Q: The target is holo-[acyl-carrier-protein] synthase from Gammaproteobacteria.

Target sequence: MMPTGTGIDIVEVERIKTILAQKNGPRFMQKILHASEISECQSYSNQAAYVAKRFAVKEAMAKALGTGIGTQLAFTDMYVEHDALGKPELKFTQDCTQRLNLQDKHVLLSIADEAAYAVAHVMLFAK

Starting minibinder: SIKEVLKYYIKSFSKENSKFAKEFLKTLLELYKKHPKLSDKIILKLFGEYFKTFAYFLKNNGDYEEYAKKFKSFLFFDSLSSLLSS

Co-folded model of the target and the binder:
Amino acid sequence: MMPTGTGIDIVEVERIKTILAQKNGPRFMQKILHASEISECQSYSNQAAYVAKRFAVKEAMAKALGTGIGTQLAFTDMYVEHDALGKPELKFTQDCTQRLNLQDKHVLLSIADEAAYAVAHVMLFAK
Amino acid sequence: SIKEVLKYYIKSFSKENSKFAKEFLKTLLELYKKHPKLSDKIILKLFGEYFKTFAYFLKNNGDYEEYAKKFKSFLFFDSLSSLLSS
């Protein structure tokens, strides 16, 4: 079984914090986060770190697919959930899944962060 | 020296024909080269998270035990896990 795509992205937390502090910060958050993630983010004390991780994840997925972020794959088409073991899993809206045939792929997500950076890696395998 | 660690793992997996781990480690080397100020700790954390995620994937797809045995046979995995815990 061979990977069909891979992507990695790194995001500086301070850059996100600066954007969120501007008057357009709430609009930026709505552009990056799926509705379920916006709700979850409200319970976090460090919202910039939360958004930085999600931004890195979604950029890594776009790189792995080769589509970039756009009409085929928007930021809000994606959201992260955690399984019973606490592992992050990348999920997609139904429309996005059908449009990109994601039901036929395994999507493996890895996230690491520290105070200054969030890094995400996505690897794709055909089923 | 994280570069030496990554190079060691790349050589070790090439004997076992594990293309998944090799591709990931090459990706980490490229990220490290592109971002030279990136801390070794975050790279090691991402490596650890990848192995956890991939191990879980293989557990559901039948190759877990052979993968885990080969990876655990490297003394470095215990050292990497320790670094990620600190």
């Amino acid at each position: 079984m061979m990977p069909t795509g891979t992507g990695i992205d790194i995001v500086e937390v301070e850059r996100i914090k600066t954007i969120l502090a501007q008057k357009n910060g709430p609009r930026f958050m709505q552009k990056i986060l799926h509705a379920s993630e916006i709700s979850e983010c409200q319970s976090y004390s460090n919202q910039a770190a939360y958004v930085a991780k999600r931004f890195a994840v979604k950029e890594a997925m776009a790189k792995a697919l080769g589509t970039g972020i756009g009409t085929q794959l928007a930021f809000t088409d994606m959201y992260v959930e955690h399984d019973a073991l606490g592992k992050p899993e990348l999920k997609f809206t139904q429309d996005c899944t059908q449009r990109l045939n994601l039901q036929d792929k395994h999507v493996l997500l890895s996230i690491a962060d520290e105070a200054a950076y969030a890094v995400a890696h996505v690897m794709l395998f055909a089923k | 020296s994280i570069k030496e660690v990554l190079k060691y793992y790349i050589k070790s997996f090439s004997k076992e024909n594990s293309k998944f781990a090799k591709e990931f480690l090459k990706t980490l080397l490229e990220l490290y080269k592109k971002h030279p100020k990136l801390s070794d700790k975050i790279i090691l954390k991402l490596f650890g998270e990848y192995f956890k995620t991939f191990a879980y994937f293989l557990k559901n797809n039948g190759d877990y035990e052979e993968y885990a045995k080969k990876f655990k046979s490297f003394l470095f995995f215990d050292s990497l896990s320790s670094l990620l815990s600190s």

A: All structures and outcomes here are computed, and none is measured.

Q: The first trial changes the binder's phenylalanine 54 to tyrosine, where helix 3 rests on target Leu108 and Phe125. Is complex formation favoured or disfavoured?

A: Neither; it is predicted to be about the same, so the starting design remains the running best. Tyrosine keeps target Phe125 and trades Leu108 for Met123, apparently an even exchange.

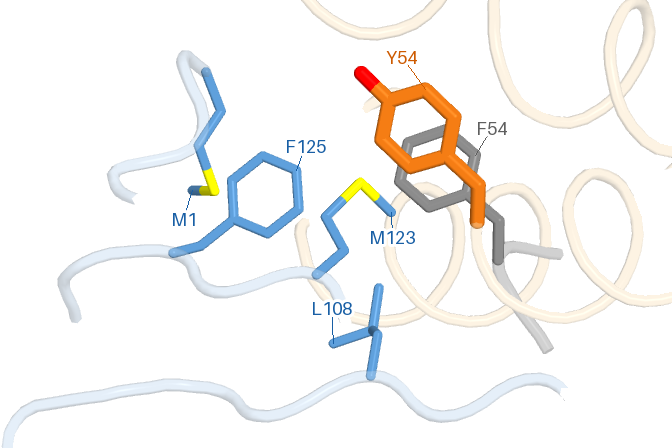
Phenylalanine 54 to tyrosine near target Leu108, Met123 and Phe125, with the old side chain gray, the new one orange and target residues blue. In every panel, a dashed line is a polar contact in that particular model; some don't hold up in repeat predictions, and the text doesn't count them.

Q: Binder Phe57 lies against target Met1, His106 and Leu108. Would phenylalanine 57 to leucine mature affinity?

A: No, predicted affinity erodes sharply, and no reliable bound arrangement emerges. Leucine is still hydrophobic, so this patch may need the ring's breadth.

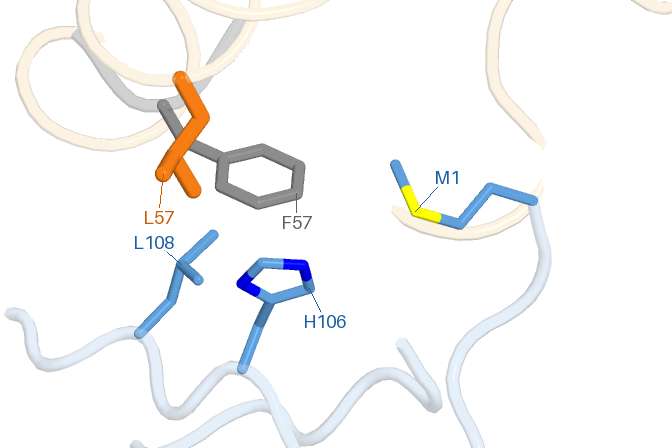
Phenylalanine 57 to leucine, overlaid on the earlier pose beside target Met1, His106 and Leu108.

Q: With phenylalanine 57 to asparagine at that same patch, how would the binder fare?

A: Likely far worse than the running best, again without a dependable placement. A small polar amide probably covers this largely hydrophobic surface poorly.

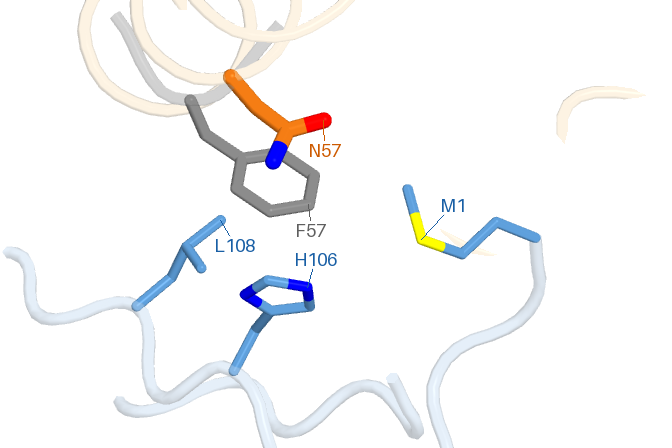
Phenylalanine 57 to asparagine, overlaid on the earlier pose beside target Met1, His106 and Leu108.

Q: In helix 2, binder Phe24 touches target His121. I can only afford variants that improve binding. Does phenylalanine 24 to lysine qualify?

A: It doesn't; predicted binding drops steeply and the docking becomes uncertain. Burying a charge against the target's strands is probably costly.

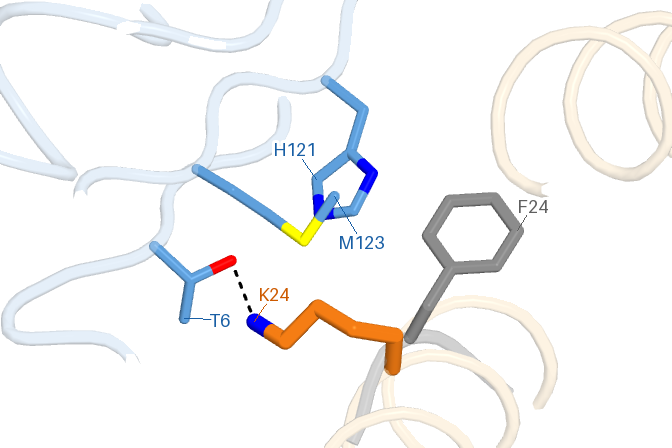
Phenylalanine 24 to lysine near target Thr6, His121 and Met123.

Q: Next come histidine 35 to phenylalanine, leucine 46 to threonine, glutamate 49 to histidine and phenylalanine 54 to threonine. On the target, position 35 touches Ile10; 46 touches Ser110, Ile111, Ala112 and Val119; 49 grazes Ser110 and Ile111; and 54 meets Leu108 and Phe125. How does binding change?

A: It erodes heavily in the prediction, leaving no trustworthy complex. Lost hydrophobic bulk at 46 and 54 could contribute, but no single substitution can be blamed.

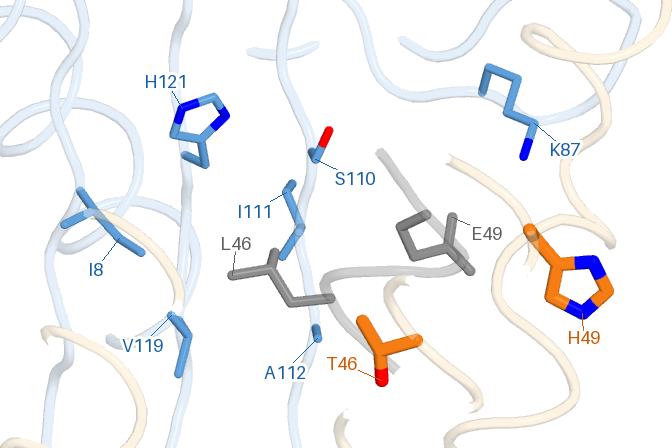
Leucine 46 to threonine and glutamate 49 to histidine, overlaid on the earlier pose near target Ser110, Ile111, Ala112 and Val119.

Q: Is complex formation favoured by leucine 46 to aspartate alone, where helix 3 covers target Ser110 to Ala112 and Val119?

A: It is strongly disfavoured in the model, which finds no convincing fit. This mostly nonpolar surface likely cannot repay a carboxylate for shedding its water.

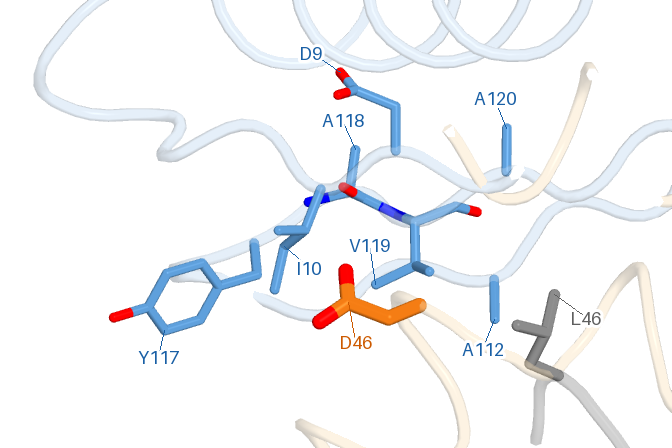
Leucine 46 to aspartate, overlaid on the earlier pose near target Ala112, Val119 and Ala120.

Q: Binder Tyr50, in helix 3, leans on target His121. Would tyrosine 50 to isoleucine be affinity-maturing?

A: Yes, predicted affinity rises, and this becomes the running best. Isoleucine keeps that contact, while binder Thr53 gains a hydrogen bond to target Ser110 and helix 2 loses contacts with target Met1 and Met2. The smaller side chain may let helix 3 settle better.

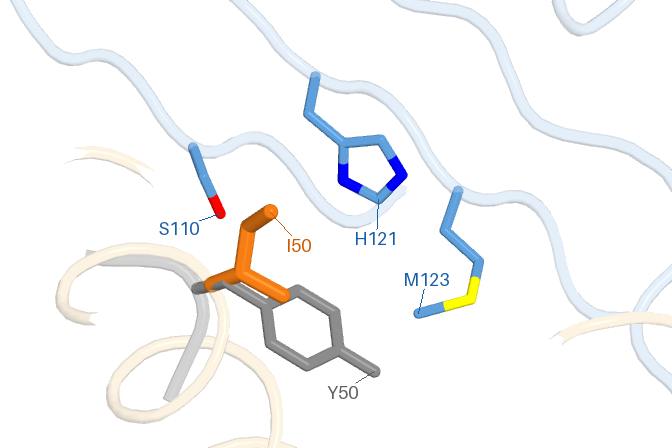
Tyrosine 50 to isoleucine near target Ser110, His121 and Met123.

Q: Consider lysine 45 to alanine, glutamate 49 to serine, isoleucine 50 to lysine and tyrosine 56 to glutamate. On the target, position 45 touches Ala112 and hydrogen-bonds to Asp113's backbone, 49 grazes Ser110 and Ile111, 50 meets His121, and 56 meets Lys87. How would this binder fare?

A: Likely far worse than the running best, with no credible binding mode. A buried charge at 50 is one possible cause, though the substitutions cannot be separated.

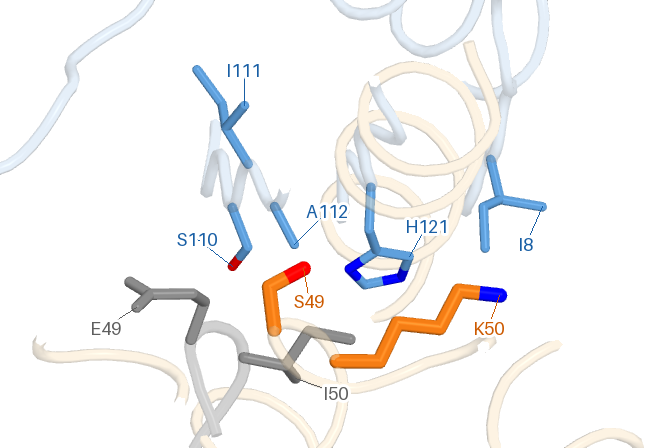
Isoleucine 50 to lysine and glutamate 49 to serine, overlaid on the earlier pose near target Ser110, Ile111 and His121.

Q: In helix 4, binder Tyr67 touches target Met1. Does tyrosine 67 to glutamine earn a place in my budget?

A: It doesn't; predicted binding is flat, so it is set aside. Glutamine still reaches target Met1, and the ring seems dispensable.

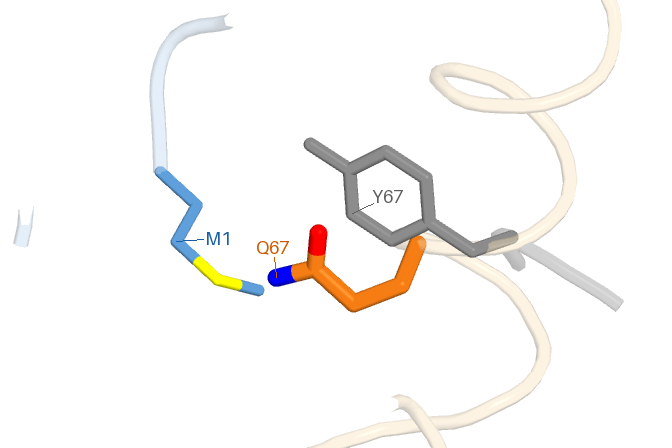
Tyrosine 67 to glutamine beside target Met1.

Q: Briefly, what does tyrosine 67 to alanine, at that same contact, do to binding?

A: It boosts predicted binding and is carried forward. Alanine has no lasting target contact, but binder Phe24 reaches target Met123, and binder Glu49's backbone hydrogen-bonds to target Ser110. Removing a long side chain may allow better seating elsewhere.

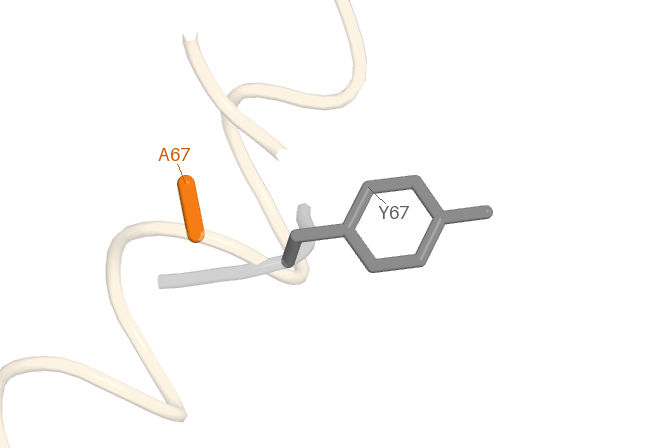
Tyrosine 67 to alanine, with the old binder overlaid on the new pose and no target residue near enough to draw.

Q: Binder Phe57 still covers target Met1, His106 and Leu108. Is complex formation favoured or disfavoured by phenylalanine 57 to arginine?

A: Disfavoured, by the prediction. Arginine retains those contacts and adds a hydrogen bond to target His106, yet its flexible, charged side chain seems a poor replacement for a hydrophobic ring.

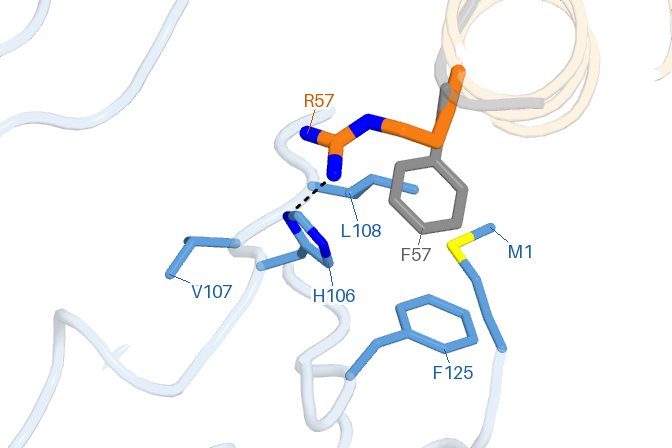
Phenylalanine 57 to arginine near target Met1, His106, Leu108 and Phe125.

Q: Binder Thr53, in helix 3, touches target Leu108 and hydrogen-bonds to Ser110 and Leu109's backbone. Does threonine 53 to asparagine mature affinity?

A: Yes, in the model, making it the running best. Asparagine gives up target Leu108 but keeps the hydrogen bonds, perhaps with better geometry. Contacts also shift elsewhere, with binder Phe20 gaining target Thr4 and binder Phe24 gaining target Ile8, so the cause is uncertain.

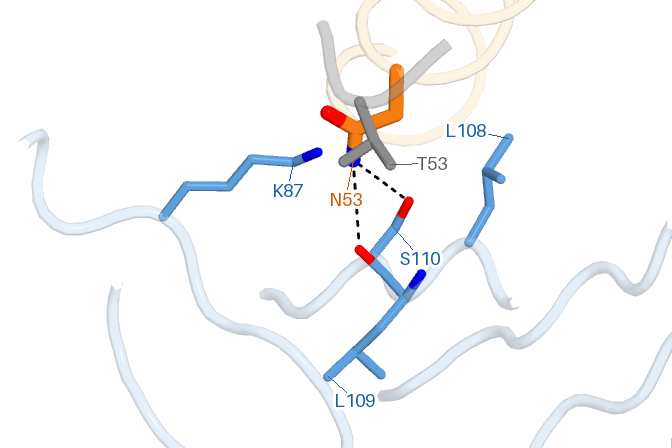
Threonine 53 to asparagine near target Leu108, Leu109 and Ser110.

Q: Now take phenylalanine 13 to tyrosine, leucine 31 to isoleucine, leucine 38 to valine and glutamate 49 to alanine. On the target, position 13 touches Pro3; 31 spans Ile8, Asp9 and Ile10; 38 meets Ile10 and Tyr117; and 49 grazes Ser110 and Ile111. How would the binder fare?

A: Likely on par with the running best, which stays. Position 13 loses target Pro3 and 31 loses target Asp9, while 38 and 49 keep their partners. Binder Lys45 regains a hydrogen bond to target Asp113's backbone, so gains and losses may cancel.

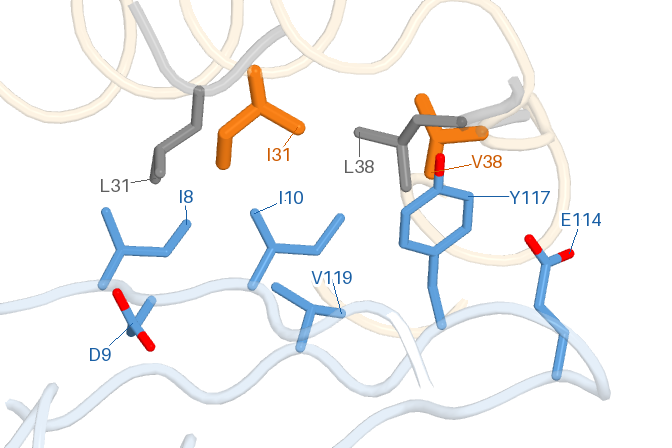
Leucine 31 to isoleucine and leucine 38 to valine near target Ile8, Asp9, Ile10 and Tyr117.

Q: Binder Phe57 now touches target Phe125 as well as Met1, His106 and Leu108. Does phenylalanine 57 to valine qualify for my budget?

A: It doesn't; predicted binding goes down. Valine holds target Met1 and Leu108 but loses His106 and Phe125, again suggesting that this patch suits a broad ring.

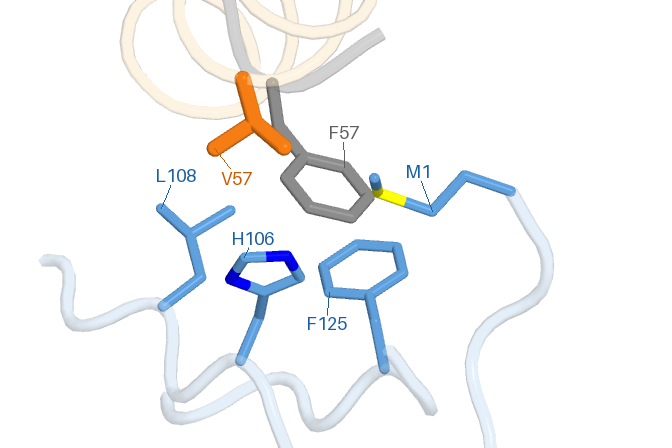
Phenylalanine 57 to valine near target Met1, His106, Leu108 and Phe125.

Q: This trial combines phenylalanine 20 to methionine, phenylalanine 24 to leucine, leucine 38 to valine and phenylalanine 54 to tyrosine. On the target, position 20 touches Thr4 and Gly5; 24, Ile8 and His121; 38, Ile10 and Tyr117; and 54, Met123 and Phe125. What happens to binding?

A: Predicted binding improves, and all four are kept. Binder Met20 spans target Pro3 to Thr6, and binder Leu24 spans target Thr6 to Ile8, so these aliphatic side chains may follow the strand better than rings. Positions 38 and 54 keep their partners. Binder Tyr54 and His35 add hydrogen bonds to the backbones of target Met1 and Ile10, respectively. Credit belongs to the set, since the tyrosine alone was neutral earlier.

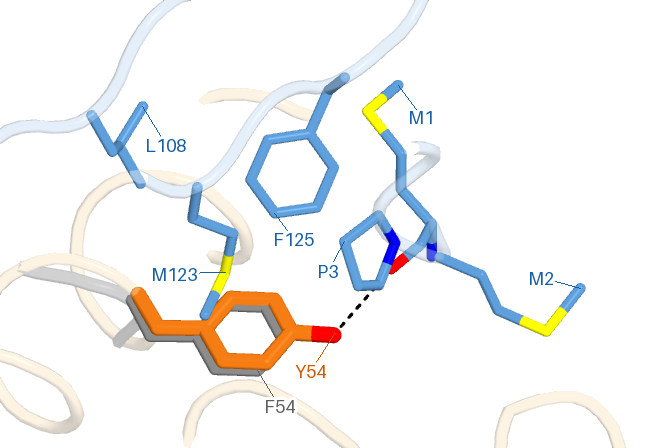
Phenylalanine 54 to tyrosine near target Met1, Met123 and Phe125.

Q: Binder Leu31, in helix 2, spans target Ile8, Asp9 and Ile10. Is complex formation favoured by leucine 31 to isoleucine alone?

A: It is predicted to be disfavoured. Isoleucine loses target Asp9, as before, and binder Met20 and Leu24 lose part of their hold on that strand. Branching nearer the backbone may shift the helix.

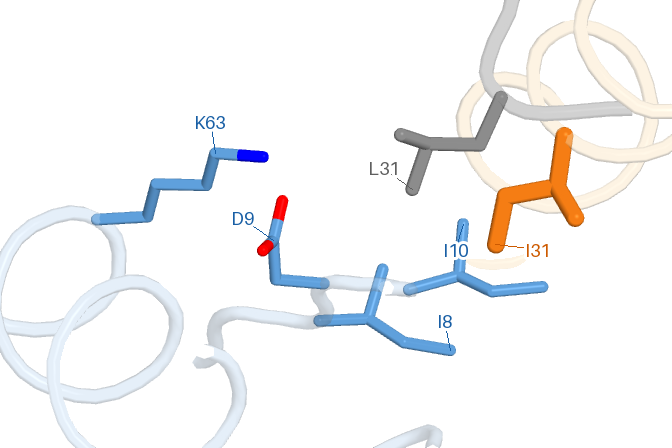
Leucine 31 to isoleucine near target Ile8, Asp9 and Ile10.

Q: Binder Glu49, in helix 3, only brushes target Ser110 and Ile111. Would glutamate 49 to alanine mature affinity?

A: No, predicted affinity erodes. Alanine brushes the same residues, and binder His35 loses its hydrogen bond to target Ile10's backbone. The local contacts don't explain the decline.

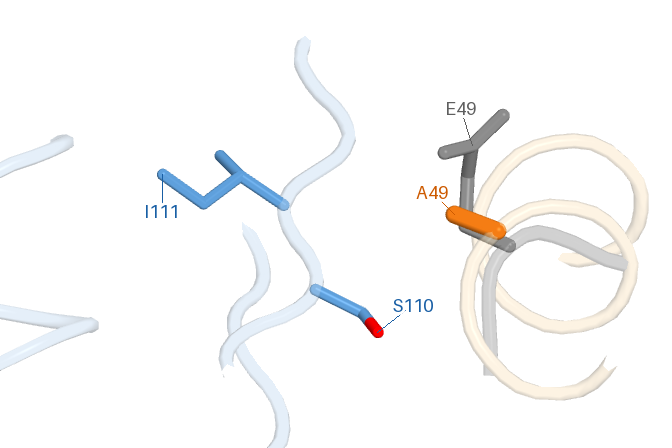
Glutamate 49 to alanine beside target Ser110 and Ile111.

Q: Which design is best overall?

A: The one from trial 15, whose substitutions give it Met20, Leu24, Val38, Ile50, Asn53, Tyr54 and Ala67. It is predicted to bind far better than the start, with a confidently modelled interface.

Final sequence: SIKEVLKYYIKSFSKENSKMAKELLKTLLELYKKHPKVSDKIILKLFGEIFKNYAYFLKNNGDYEEAAKKFKSFLFFDSLSSLLSS

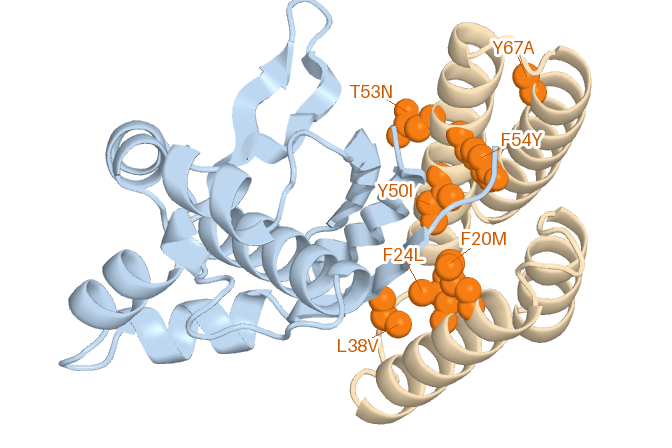
The final complex, with the target pale blue, the binder pale orange and side chains that differ from the start as orange spheres.

Q: What does this target want from a binder?

A: The predictions favour hydrophobic helix faces laid across its strands. Binder Met20, Leu24 and Leu31 follow target Pro3 to Ile10. Binder Ile42, Leu46 and Ile50 cover the surface around target Ala112, Val119 and His121. Aromatic rings at binder positions 54 and 57 meet the patch formed by target Met1, His106, Leu108, Met123 and Phe125.

Polar side chains suit places with hydrogen-bond partners: binder Asn53 with target Ser110 and Leu109's backbone, binder His35 with target Ile10's backbone, and binder Ser39 with target Glu114.

On the binder, the predictions also favour a small residue at 67 and keeping Glu49. They argue against lysine at 24, aspartate at 46, isoleucine at 31, and giving up the ring at 57, where every replacement tried fares worse.